Student: The target is a bacterial HTH hxlR-type domain-containing protein, with this sequence: MAGNKFQTQDMMARCVPMTSVQAVLGGKWKILILWYIAFYKVQRFGQLMRRLDGITQSSLTKQLRELEQDGFLHREIYKEIPPKVEYSLTELGQSFTPILNQMMIWSEAHLCPPDYINPFGEDRTLPE

The starting nanobody is: EVQLVESGGGLVQAGGSLRLSCVASGISNGLYEMAWYRQPPGNERDWVATIIDDEPFYADSVKGRFTVSRDNAKNTLYLQMNSLEPEDTATYYCWDDGREIWGQGTLVTVSS

Tutor: Every structure and outcome here is computed, not measured in an experiment.

Student: Numbering each chain sequentially, the first round makes the binder swaps N29M and D97W. Is that a tighter or a looser binder than the start?

Tutor: Far looser, by prediction, so the start remains the working design. Asn29 in CDR1 rests against target Met49 and hydrogen-bonds to the target backbone, while Asp97 in CDR3 forms a salt bridge with target Arg44. The variant cannot be placed reliably. Trading polar groups for larger hydrophobic ones may be the cause, but either swap could be responsible.

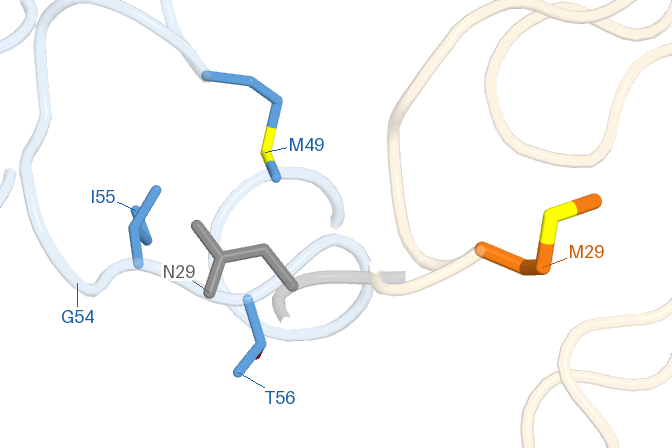
N29M laid onto the earlier pose near target Met49, Ile55 and Thr56, with the old side chain gray, the new one orange and target residues blue. Dashes in these pictures mark polar contacts in a single prediction; only those that persist from model to model count as bonds in the text.

Student: Where does I52T with F57L stand relative to the working design?

Tutor: Far behind in predicted binding, with no dependable pose. In CDR2, Ile52 lies against target Val85, and Phe57 covers target Ile77 and Pro83. Both replacements are smaller, so together they probably leave this hydrophobic patch poorly covered.

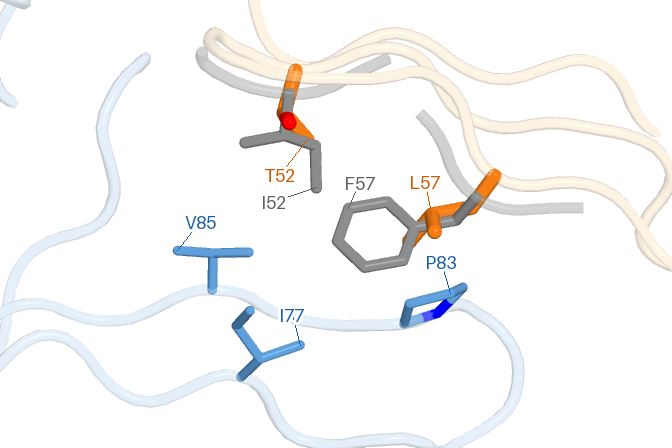
I52T and F57L with target Ile77, Pro83 and Val85.

Student: Following L31F and Y32R, how does the binder compare?

Tutor: It is predicted to bind far worse. Binder Leu31 only grazes target Gln57, but Tyr32 nestles among target Phe45, Gly46, Met49 and Gln57. A charged arginine may be a poor substitute for that ring, although the variant has no trustworthy pose and the swaps aren't separated.

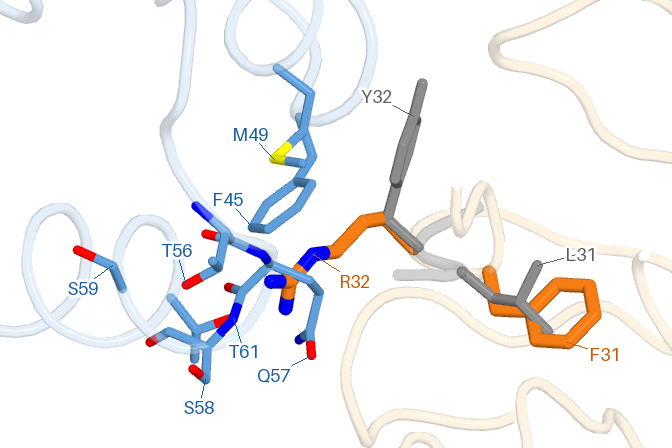
L31F and Y32R laid onto the earlier pose, near target Phe45, Met49, Gln57 and Thr61.

Student: How does D53Y compare in affinity?

Tutor: It falls far short in the prediction, with no settled pose. Asp53 in CDR2 touches target Phe45 and hydrogen-bonds to target Thr61 and Tyr87. A bulky ring likely cannot fit where the short carboxylate makes those bonds.

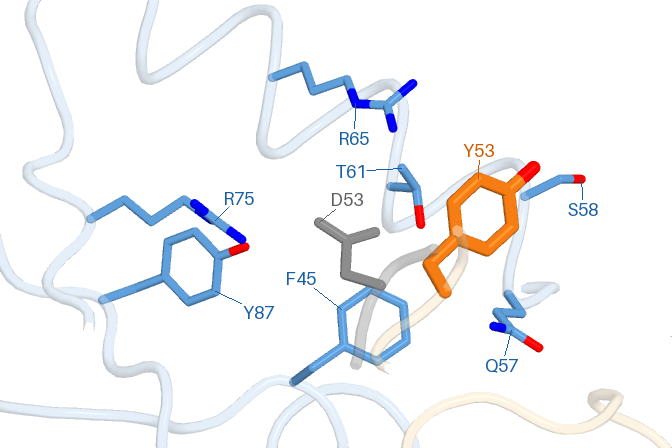
D53Y with target Phe45, Thr61, Arg65 and Tyr87.

Student: Is E33W tighter or looser?

Tutor: Far looser, as modelled. Glu33 in CDR1 pairs with target Arg44 and hydrogen-bonds to the backbone of target Phe45 and Gly46. Tryptophan has neither the charge nor the accepting oxygens, which may be why no convincing complex emerges.

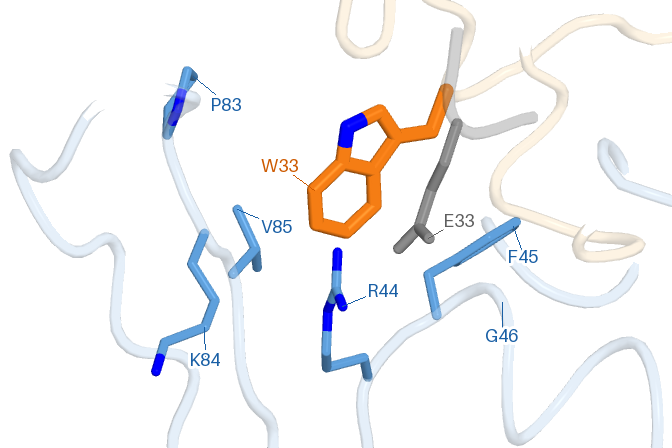
E33W with target Arg44, Phe45 and Gly46.

Student: Where does E33L with G98D stand?

Tutor: Behind the working design, computationally. Leu33 gives up the salt bridge and merely brushes target Pro83 and Val85. Asp98 in CDR3 keeps the backbone hydrogen bond to target Arg50 and adds contact with target Gly46. The binder shifts, bringing its Tyr32 to target Arg75 and Tyr87 and its Asp53 to target Arg65, but those new bonds apparently don't repay the losses.

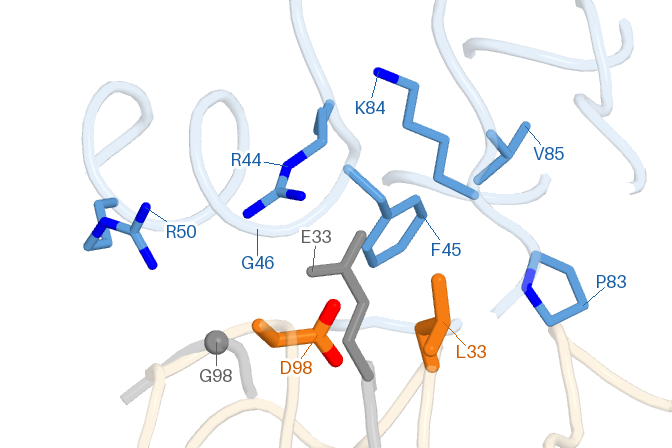
E33L and G98D with target Arg44, Gly46, Arg50, Pro83 and Val85.

Student: After L31P and E33D, how does it bind?

Tutor: Far worse, the prediction says, and its placement is uncertain. Aspartate keeps the charge of binder Glu33 but may be too short to reach both target Arg44 and the nearby backbone. Proline could also distort CDR1, so we can't blame length alone.

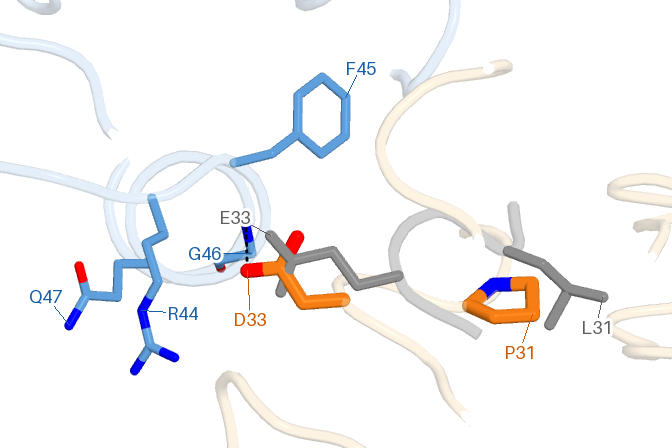
L31P and E33D with target Arg44, Phe45, Gly46 and Gln47.

Student: What about the affinity of D53Q with G98Y?

Tutor: It is expected to fall short. Binder Gln53 still reaches target Phe45 and Tyr87 but loses Thr61. Binder Tyr98 leans on target Gly46 and Arg50 without glycine's backbone hydrogen bond, and CDR1 loses some contact too. The added bulk seems not to replace the lost polar bonds.

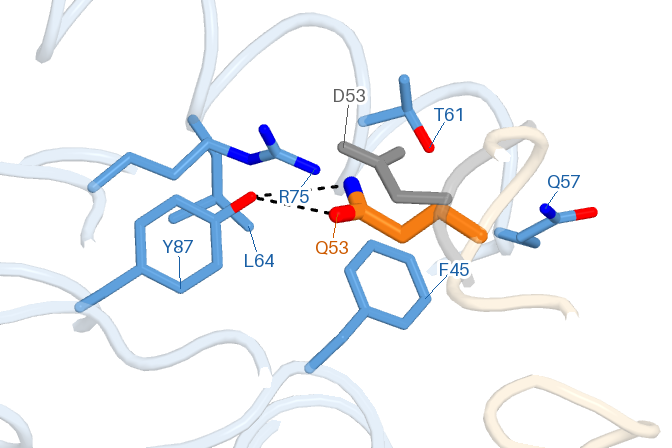
D53Q with target Phe45, Thr61 and Tyr87.

Student: Does P56L with E100N make a tighter or a looser binder?

Tutor: A tighter one by prediction, and it becomes the working design. Neither position holds a steady contact with the target, before or after. Elsewhere, binder Ile52 gains contact with target Lys84, Asp53 hydrogen-bonds to target Gln57, and Glu55 settles against target Arg75, while Glu33 loses its packing against target Phe45. Removing proline might relax CDR2, but the contacts don't reveal which swap helps.

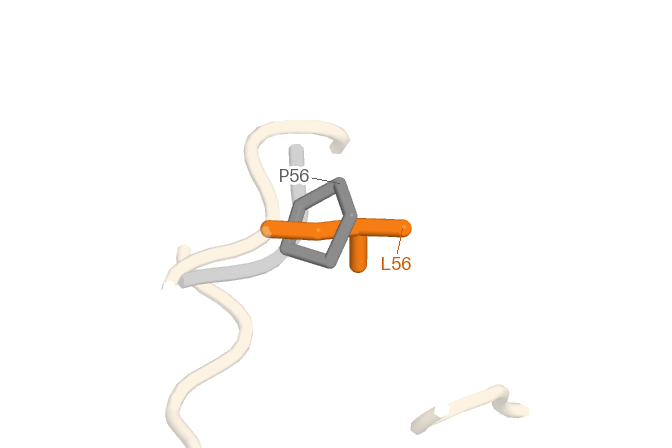
P56L, with no target residue close enough to draw.

Student: Where does I52L stand against that working design?

Tutor: Behind it in predicted binding. Leucine touches target Lys84 and Val85 just as isoleucine does, but binder Phe57 loses contact with Val85. Isoleucine's branching may help these neighbours fit together.

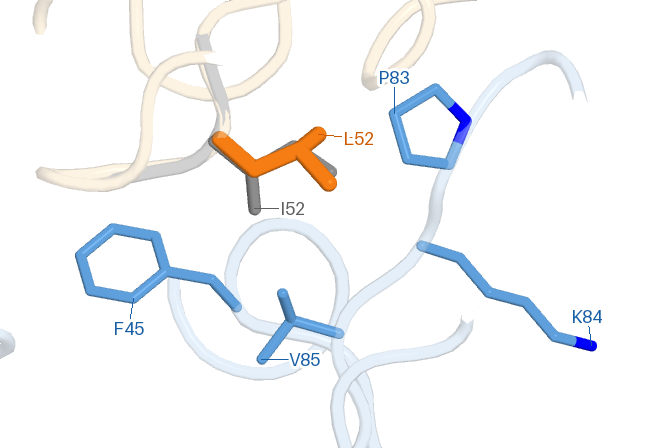
I52L with target Pro83, Lys84 and Val85.

Student: Following N29D, how does the binder compare?

Tutor: It is modelled to bind worse. Binder residue 29 leaves target Met49 for target Arg50, and binder Arg99 ends up near that same positive charge. Repulsion there, plus packing lost by binder Glu33, Asp53 and Glu55, could explain the decline in this pose.

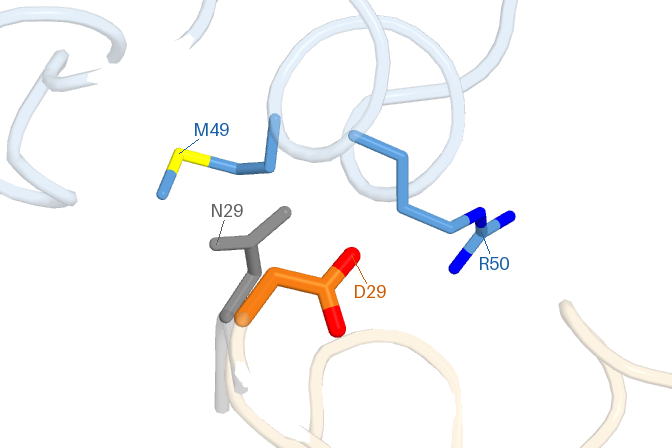
N29D with target Met49 and Arg50, the old binder laid onto the new pose.

Student: How does G30Y compare in affinity?

Tutor: Its computed affinity falls short. Gly30 in CDR1 has no steady partner, whereas tyrosine lies on target Ser58 and Thr61 and hydrogen-bonds to target Arg65. However, the binder shifts: Tyr32 finds new partners, but both it and Asn29 leave target Met49. Uncovering that hydrophobic side chain may cost more than the ring gains.

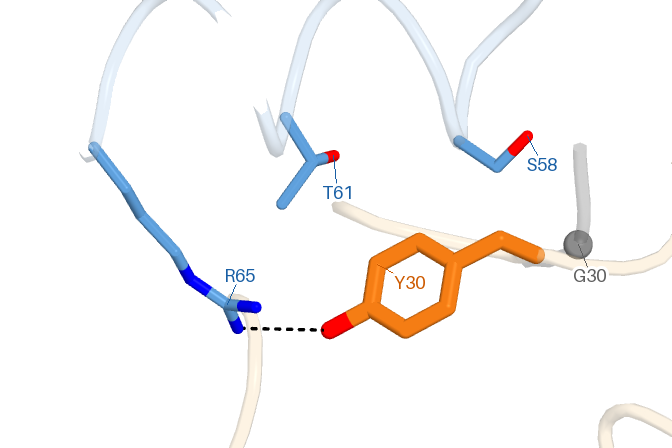
G30Y with target Ser58, Thr61 and Arg65, the old binder laid onto the new pose.

Student: Is D97E with R99Y tighter or looser?

Tutor: Tighter, as predicted, so both swaps join the working design. Binder Glu97 keeps the salt bridge to target Arg44 and also reaches the backbone of target Gly46. Binder Arg99 has no steady contact, but Tyr99 sits against target Met49 and Gln57. The pose shifts, taking binder Asn29 and Tyr32 off Met49, and Tyr99 plausibly takes over their job. The credit belongs to the pair.

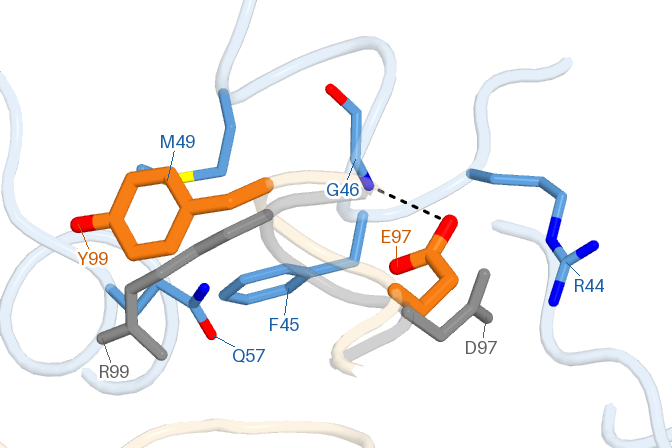
D97E and R99Y with target Arg44, Gly46, Met49 and Gln57, the old binder laid onto the new pose.

Student: Where does G30Y stand when made on this working design?

Tutor: Ahead in predicted binding, and it is kept. Glycine only skims target Gln57 and Ser58, while the ring packs against Ser58 and Thr61, though binder Asn29 loses its hold on Ser58. With the binder already shifted and its Tyr99 covering target Met49, the same swap probably no longer pays its earlier price.

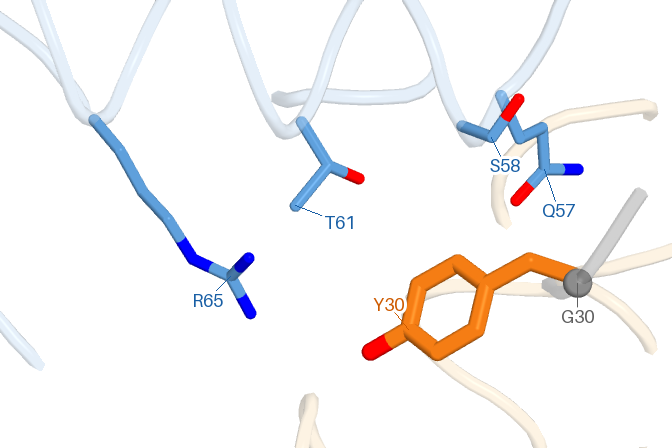
G30Y with target Gln57, Ser58, Thr61 and Arg65.

Student: After L31N and D96N, how does it bind?

Tutor: Far worse, according to the prediction. Binder Leu31 now presses against target Gln57, and Asp96 in CDR3 hydrogen-bonds to it. Both asparagines hardly reach it, and binder Tyr32 loses its bonds to target Gln57 and Arg75. This suggests that the grip around Gln57 matters, without telling us which swap does more harm.

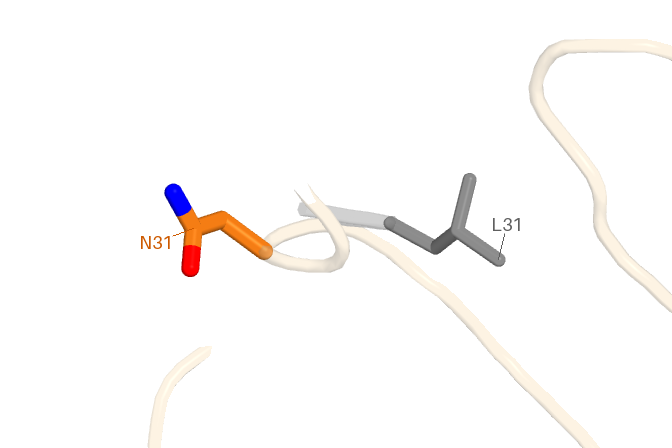
L31N, the old binder laid onto the new pose, with no target residue close enough to draw.

Student: How does N29D compare in affinity in this round?

Tutor: It closely matches the working design in the prediction and isn't kept. Binder Asn29 has no steady contact here, while aspartate meets target Thr56 and hydrogen-bonds to target Gln57 and Ser58. Those contacts alone don't explain a tie. Perhaps stripping water from the carboxylate cancels their benefit.

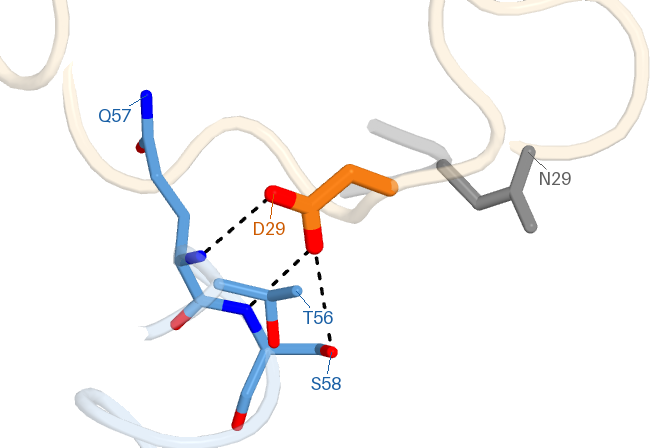
N29D with target Thr56, Gln57 and Ser58.

Student: Is Y99K tighter or looser?

Tutor: Looser, as modelled. Binder Tyr99 covers target Met49 and Gln57, whereas lysine scarcely touches them. Since arginine also finds no steady partner here, the site seems to prefer a broad ring to a flexible positive chain.

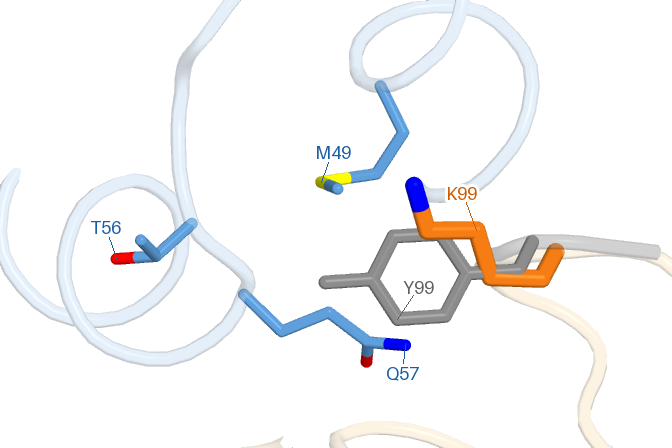
Y99K with target Met49, Thr56 and Gln57.

Student: Which design is best overall?

Tutor: The one carrying G30Y, P56L, D97E, R99Y and E100N. It is predicted to bind far better than the start, with a confidently modelled interface: EVQLVESGGGLVQAGGSLRLSCVASGISNYLYEMAWYRQPPGNERDWVATIIDDELFYADSVKGRFTVSRDNAKNTLYLQMNSLEPEDTATYYCWDEGYNIWGQGTLVTVSS

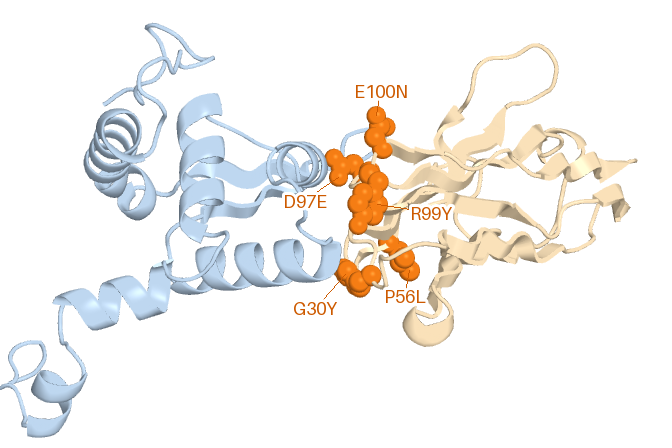
The whole final complex, with the target pale blue, the binder pale orange and side chains that differ from the start as orange spheres.

Student: So what does this target want from a binder?

Tutor: The predictions favor acidic side chains facing its arginines: binder Glu33 and Glu97 at target Arg44, Asp53 at target Arg65, and Glu55 at target Arg75. They also favor hydrophobic cover, with binder Ile52 on target Val85 and Phe57 on target Ile77 and Pro83. Framework Trp47 rests on the target loop from Ile81 to Pro83, though no swap tests it.

Along the target's helices, they favor tyrosines at binder positions 30, 32 and 99, with binder Leu31 and Asp96 holding target Gln57. Tyr30 helps only once the swaps at 97 and 99 are in place.

They argue against replacing binder Glu33, enlarging Asp53, reshaping Ile52 or putting a positive charge at 99. Paired swaps also caution against arginine at 32, a smaller residue at 57, and asparagines at 31 and 96. Judge each new contact by what it displaces in the current pose.